# Nanobody variants against a gamma-glutamylcyclotransferase family protein

The target is a gamma-glutamylcyclotransferase family protein from Verrucomicrobiales.

Target sequence: MRLFVYGTLKRGLCNHGWMAGQQFIAEARTAPEYRMVDCGGYPGMFAVKLGGVSILGEIWEVDEAGRQKLDILEDVEGGEYALEPVQLMDDNDAAATDGVMEPVYTYIYKWTVVRMPDAGTDWRT

Starting nanobody, numbered sequentially along the chain: QLQLVESGGGLVQAGGSMRLSCAASGTAIINSVGWHRQAPGKQRELVARISSTFIIYDDSVKGRFTISRDNTKNTVYLQMNSLKVEDTAVYYCAARARDPARGGLIKKYWGQGTQVTVSS

A model of the two together, with the target as the first chain:
């Protein structure tokens, strides 16, 4: 599957080790339909109808075993994050999709974001 | 590594108060701590979370419950006032924390849970 990562899983960041054995495809950014907040030292991205921004991240090819490990990390069973399709900016590298119209997924933050600090467009810690 | 130990649960009459404690020990650096609860036959739900930059509450407990932190004791508290029968659940402490022994990877740690029973 194709996975968009925008937070601690990115190359050089603290959780990148969880991506071991997976394939980096390209840098990318979302359509301007999202916001990102600081969830206490790690980010959460969610879709908005108004006031969205384009979030910077990376597209990876992730196998089933890799996805299962990431689902545990993101606490999908507990409902903190959910794996959902992401809308990407049209000017991303089209070669990363290989002409296939398959969806790219991302971990969307599902808990309340009220009073969480804005994290901008590029998570760097 | 991080160990979370809950205490303070038990039986209380409706309208009463109770304080839960979550003592943290180990080498991990805590990003945030939350209290969760699971009633019989229901999904586990977030009750309250605290970090250095925010405190949030579920709407069902707002104004009745207070989360606080004592950094000198590495302990997070949940003060529960005006308790209702529907607050009956197992309460779990959870933390997202960075483990320096594992290259700074962030993961989620859970306590064992403590039973809170509110009788009418």
């Amino acid at each position: 599957m194709r996975l968009f990562v925008y937070g601690t899983l990115k190359r050089g960041l603290c959780n990148h080790g969880w991506m071991a054995g997976q394939q980096f495809i390209a840098e990318a950014r979302t359509a301007p339909e999202y916001r990102m907040v600081d969830c206490g030292g790690y980010p959460g991205m969610f879709a908005v109808k108004l006031g969205g921004v384009s979030i910077l991240g990376e597209i990876w090819e992730v196998d089933e075993a890799g996805r299962q490990k990431l689902d545990i990390l993101e606490d999908v069973e507990g409902g903190e994050y959910a794996l959902e399709p992401v809308q990407l900016m049209d000017d991303n590298d089209a070669a990363a999709t290989d002409g296939v119209m398959e969806p790219v997924y991302t971990y969307i933050y599902k808990w309340t974001v009220v009073r969480m600090p804005d994290a901008g467009t590029d998570w760097r810690t | 590594q991080l160990q979370l130990v809950e205490s303070g649960g038990g039986l209380v009459q409706a309208g009463g108060s109770m304080r839960l404690s979550c003592a943290a020990s180990g080498t991990a650096i805590i990003n945030s701590v939350g209290w969760h609860r699971q009633a019989p036959g229901k999904q586990r739900e977030l009750v309250a979370r605290i970090s250095s930059t925010f405190i949030i509450y579920d709407d069902s407990v707002k104004g009745r419950f207070t989360i606080s932190r004592d950094n000198t004791k590495n302990t997070v508290y949940l003060q529960m006032n005006s308790l209702k029968v529907e607050d009956t659940a197992v309460y779990y402490c959870a933390a997202r924390a960075r483990d320096p022994a594992r290259g700074g990877l962030i993961k989620k740690y859970w306590g064992q849970g403590t039973q809170v029973t509110v009788s009418s």

All structures and binding outcomes here are computer predictions, not measurements.

## CDR1 and the base of CDR3

Problem: Does arginine in place of the binder's Asn31 improve binding over the starting design, the initial reference?

Solution: No, predicted binding is far worse. Asn31 hydrogen-bonds to the backbone of target Gly40, whereas the variant has no reliable modelled placement. Arginine may be too long for this close approach.

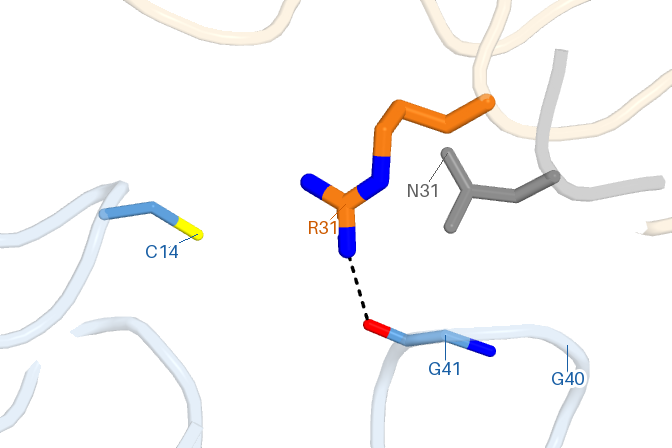
Arginine (orange) in place of binder Asn31 (gray), with target Cys14, Gly40 and Gly41 (blue). Each close-up shows one of several predicted models, with close polar atoms joined by dashes; the discussion ignores those that don't recur across predictions.

Problem: How does threonine in place of the binder's Arg96 fare against the reference?

Solution: It fares far worse in the prediction. Arg96 rests against target Tyr42, hydrogen-bonds to the Leu73 backbone and forms a salt bridge with Glu80. The variant cannot be placed confidently, probably because threonine lacks that reach and charge.

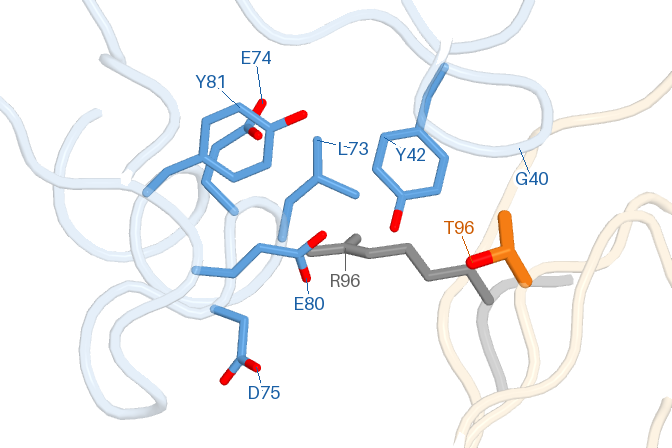
Threonine in place of binder Arg96, with target Tyr42, Leu73 and Glu80.

Problem: Does serine in place of the binder's Arg96 weaken the interaction?

Solution: Yes, the predicted interaction weakens sharply. Again no dependable arrangement emerges, suggesting that a small hydroxyl group cannot replace arginine's links to target Leu73 and Glu80.

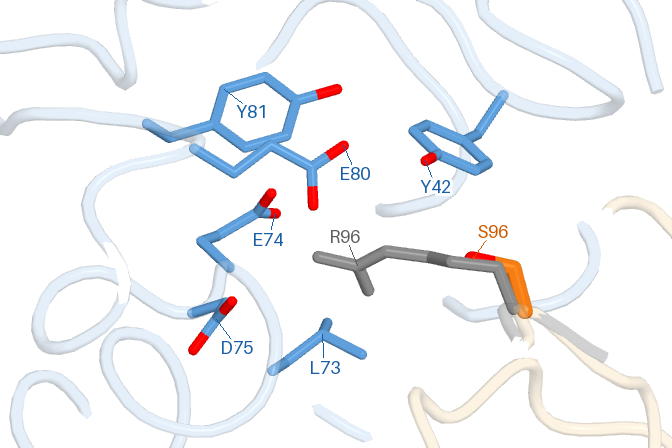
Serine in place of binder Arg96, with target Tyr42, Leu73 and Glu80.

Problem: Do phenylalanine in place of the binder's Arg96 and tryptophan in place of its Gly104 improve binding?

Solution: No, computed binding falls steeply. Phenylalanine cannot form arginine's salt bridge, and tryptophan adds bulk where glycine only grazes target Cys14. The complex is uncertain, and this round cannot separate the mutations.

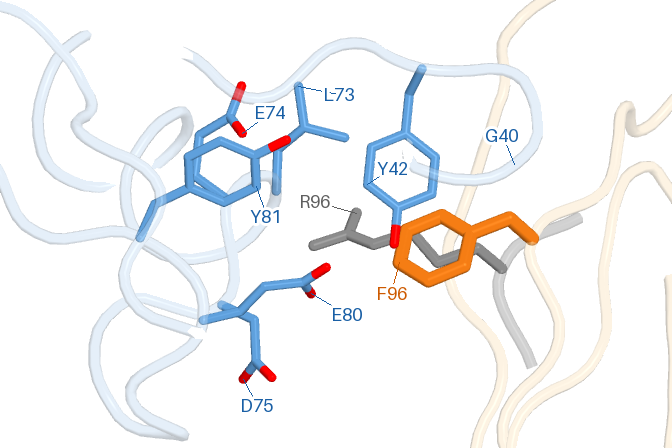
Phenylalanine in place of binder Arg96, with target Tyr42, Leu73 and Glu80.

Problem: How does valine in place of the binder's Ser32 compare with the reference?

Solution: It is predicted to fare far better and becomes the reference. Serine only brushes target Cys39, Gly40 and Tyr42, while valine packs against Tyr42. This nonpolar contact plausibly outweighs the hydrogen bond lost between binder Arg49 and the target's Cys39 backbone.

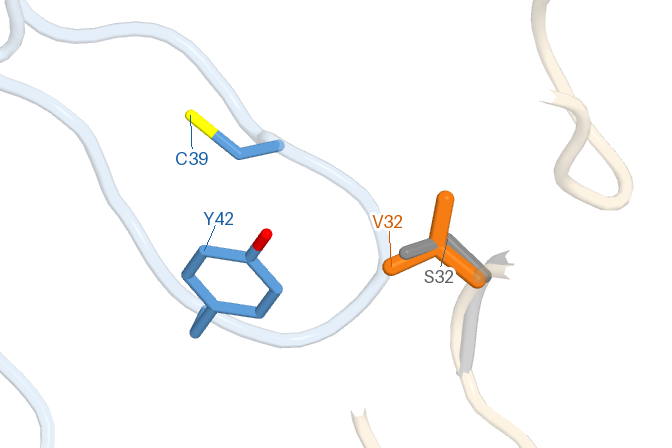
Valine in place of binder Ser32, with target Cys39 and Tyr42.

## CDR1 and the length of CDR3

Problem: Do serine in place of the binder's Asn31 and tyrosine in place of its Lys108 weaken the interaction?

Solution: Yes, the modelled interaction is much weaker. Serine loses the hydrogen bond to target Gly40. Tyrosine touches target Asp75 and Glu80 and hydrogen-bonds to the latter, but gives up lysine's salt bridges to both. Either loss could be responsible.

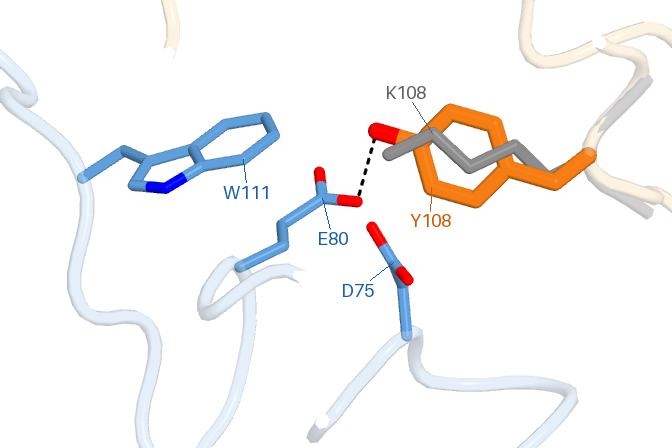
Tyrosine in place of binder Lys108, with target Asp75, Glu80 and Trp111.

Problem: Does tryptophan in place of the binder's Ile106 strengthen binding?

Solution: No, predicted binding is worse. Tryptophan keeps isoleucine's contact with target Cys14 and its backbone hydrogen bond to Asn15, and adds packing against Asn15. Other binder residues also gain contacts, so the contacts leave the decline unexplained.

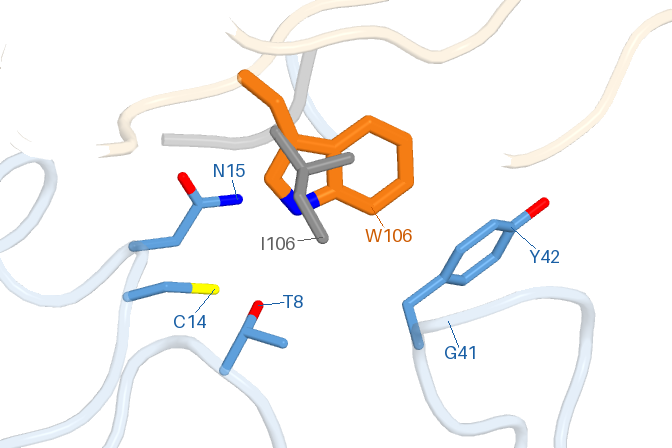
Tryptophan in place of binder Ile106, with target Cys14, Asn15 and Tyr42.

Problem: How does leucine in place of the binder's Ile106 fare?

Solution: It fares about equally in the prediction, so isoleucine stays. The backbone hydrogen bond to target Asn15 survives, while packing shifts from target Cys14 to Tyr42. These similarly sized side chains appear to make an even trade.

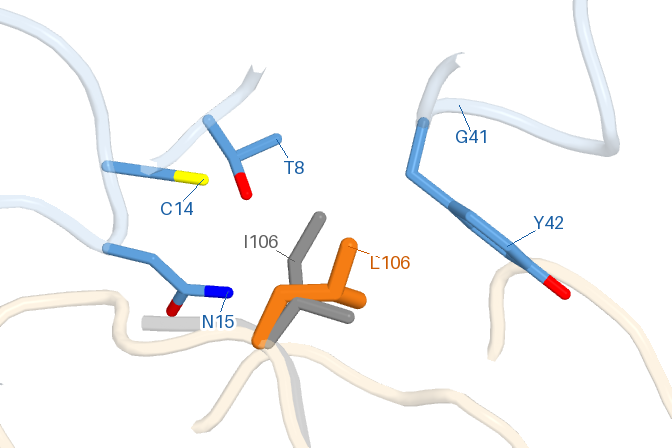
Leucine in place of binder Ile106, with target Cys14, Asn15 and Tyr42.

Problem: Does histidine in place of the binder's Gly103 weaken the interaction?

Solution: No, the computed interaction is essentially unaffected, and the reference stands. Both residues merely skim target Cys14, so the added ring seems to find little to engage.

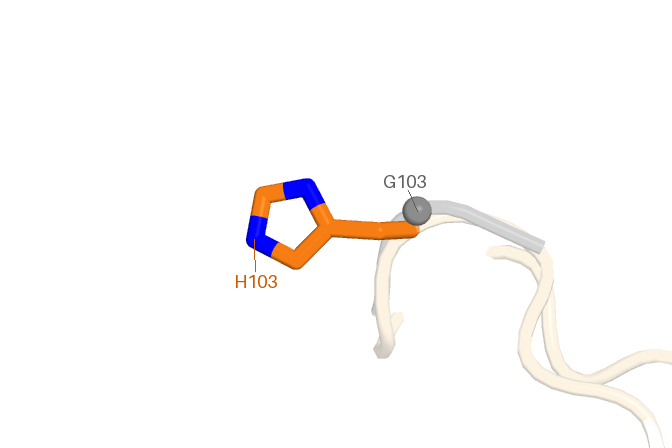
Histidine in place of binder Gly103, with no target residue near enough to draw.

## CDR2 and CDR3

Problem: Do glutamate in place of the binder's Phe54 and methionine in place of its Gly104 improve binding?

Solution: No, predicted binding drops. Phenylalanine lies against target Cys39, Gly40 and Met116, whereas glutamate meets Arg115 instead. Binder Arg49 also trades its hydrogen bond to target Tyr109 for one to the Cys39 backbone. Methionine, like glycine, hardly reaches target Cys14. Lost aromatic packing is a plausible cause, though neither mutation is tested alone.

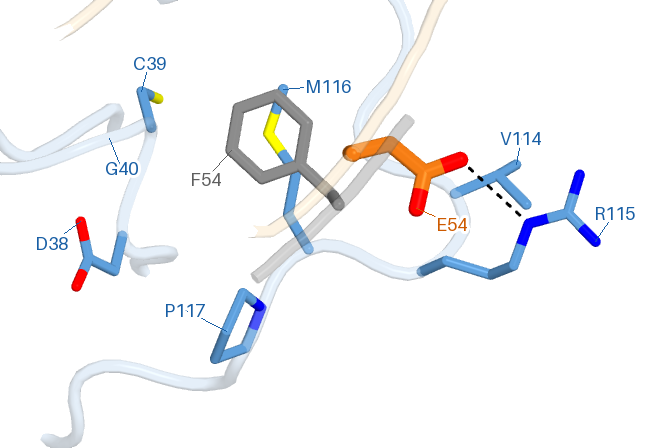
Glutamate in place of binder Phe54, with target Cys39, Gly40, Arg115 and Met116.

Problem: How does glutamate in place of the binder's Gly104 compare with the reference?

Solution: It is predicted to fare about equally and is not kept. Glycine's faint touch on target Cys14 gives way to no lasting contact, suggesting that this touch contributes little.

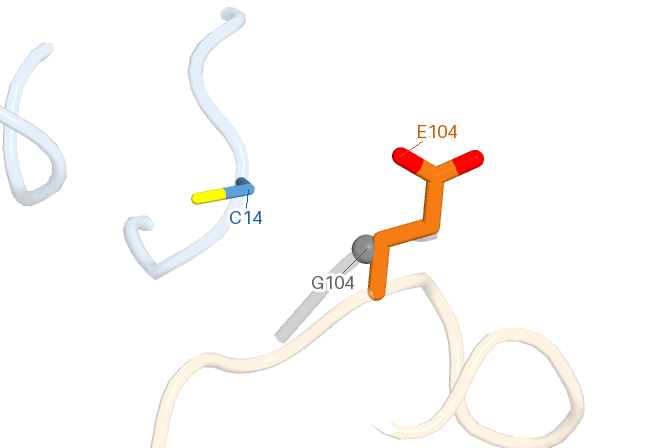
Glutamate in place of binder Gly104, with target Cys14.

Problem: Do tryptophan in place of the binder's Phe54 and valine in place of its Leu105 weaken the interaction?

Solution: No, the predicted interaction tightens, and both mutations enter the reference. Of phenylalanine's partners, tryptophan retains only target Met116. Valine gives up leucine's packing against target Asn15, just brushing it, Cys14 and Trp18. Meanwhile, binder Val32 moves from target Tyr42 to Gly40, and binder Arg98 gains a hydrogen bond to the target's Gly41 backbone. The benefit may come from this resettling, and neither mutation can take sole credit.

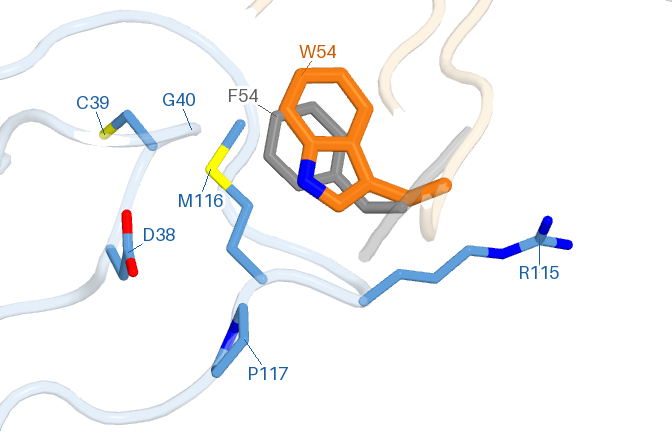
Tryptophan in place of binder Phe54, with target Cys39, Gly40 and Met116.

Problem: Does leucine in place of the binder's Arg96 improve binding?

Solution: No, modelled binding is far worse. Leucine is nonpolar and cannot reproduce arginine's bonds to target Leu73 and Glu80, which may explain why no trustworthy placement emerges.

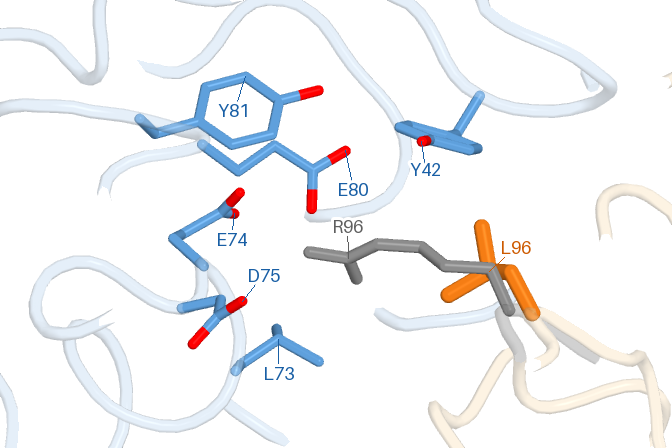
Leucine in place of binder Arg96, with target Tyr42, Leu73 and Glu80.

Problem: How does isoleucine in place of the binder's Arg98 fare?

Solution: It fares worse in the prediction. Arginine hydrogen-bonds to the backbone of target Gly41, while isoleucine makes no persistent contact. This suggests that the bond is useful.

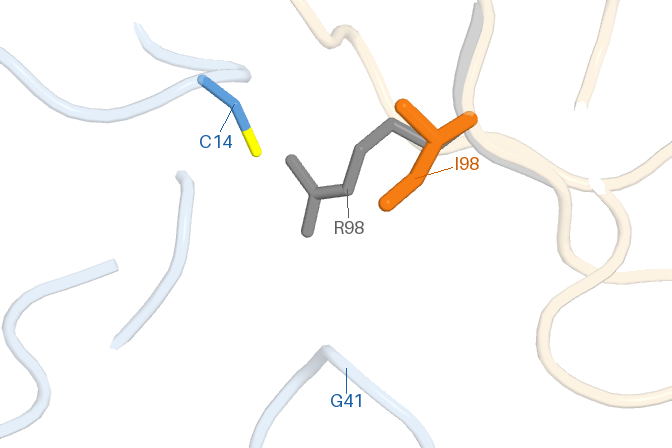
Isoleucine in place of binder Arg98, with target Cys14 and Gly41.

Problem: Does methionine in place of the binder's Val105 weaken the interaction?

Solution: No, the predicted interaction is essentially unchanged, and valine stays. Methionine packs against target Trp18, which valine scarcely reaches, but binder Arg98 loses its bond to target Gly41. The two effects may cancel.

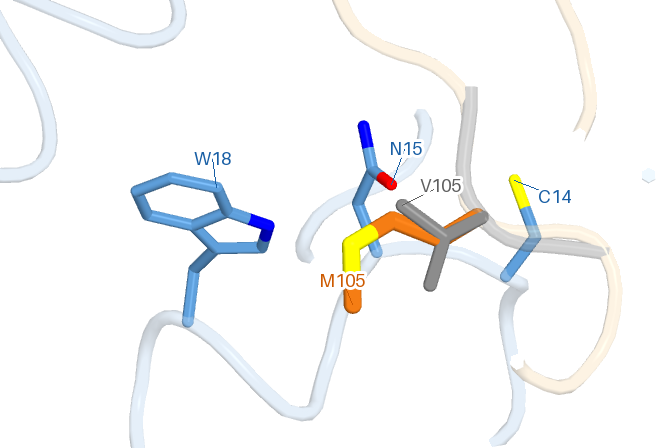
Methionine in place of binder Val105, with target Cys14, Asn15 and Trp18.

Problem: Do aspartate in place of the binder's Trp54 and valine in place of its Ile106 strengthen binding?

Solution: No, computed binding is much worse. Short, charged aspartate only grazes target Arg115 and Met116, losing tryptophan's packing. Valine keeps the backbone bond to target Asn15 but loses isoleucine's current contact with Tyr42. Binder Arg49 also loses its links to target Tyr42 and Glu80, so several losses may contribute.

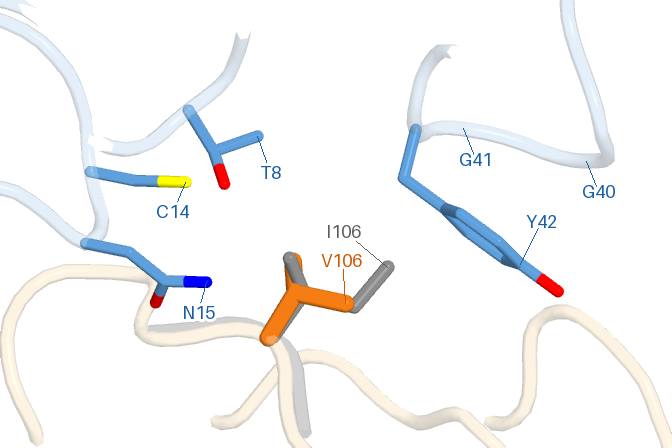
Valine in place of binder Ile106, with target Cys14, Asn15 and Tyr42.

## The whole interface

The best design carries valine in place of Ser32, tryptophan in place of Phe54 and valine in place of Leu105. Its predicted binding is far better than the starting design's, with moderate confidence in the modelled interface.

Final sequence: QLQLVESGGGLVQAGGSMRLSCAASGTAIINVVGWHRQAPGKQRELVARISSTWIIYDDSVKGRFTISRDNTKNTVYLQMNSLKVEDTAVYYCAARARDPARGGVIKKYWGQGTQVTVSS

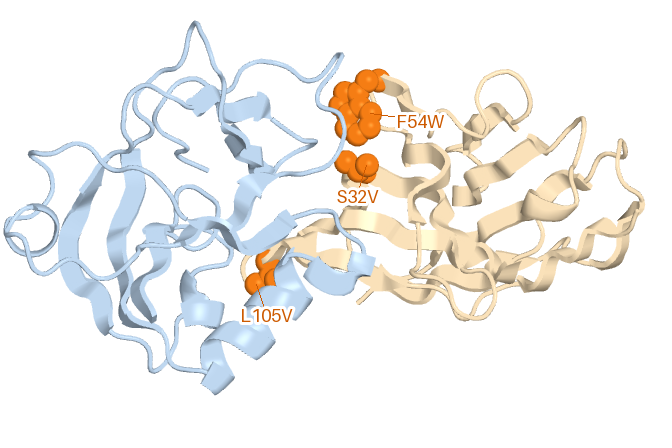
The final complex, with the target pale blue, the binder pale orange and the mutated side chains as orange spheres.

The predictions favor long, positively charged binder side chains facing the target's acidic Asp75 and Glu80. Binder Arg96 has the strongest support, since every replacement tried is predicted to bind far worse. The binder's Arg44, Arg49 and Lys108 add salt bridges there, while its His36, Leu46 and Arg49 lie against target Trp111, though none of these is tested alone.

Around the target's Gly40, Gly41 and Tyr42, the predictions favor compact, nonpolar valine at binder position 32, with binder Asn31 and Arg98 hydrogen-bonding to the target backbone. They also favor isoleucine or leucine at binder position 106 and, judging only from paired mutations, an aromatic residue at 54 against target Met116. Binder positions 103 to 105 tolerate the single mutations tried.

In the binder, the predictions argue against replacing Arg96, and against arginine at 31, isoleucine at 98, tryptophan at 106 and, less certainly, an acidic residue at 54 or loss of the charge at 108.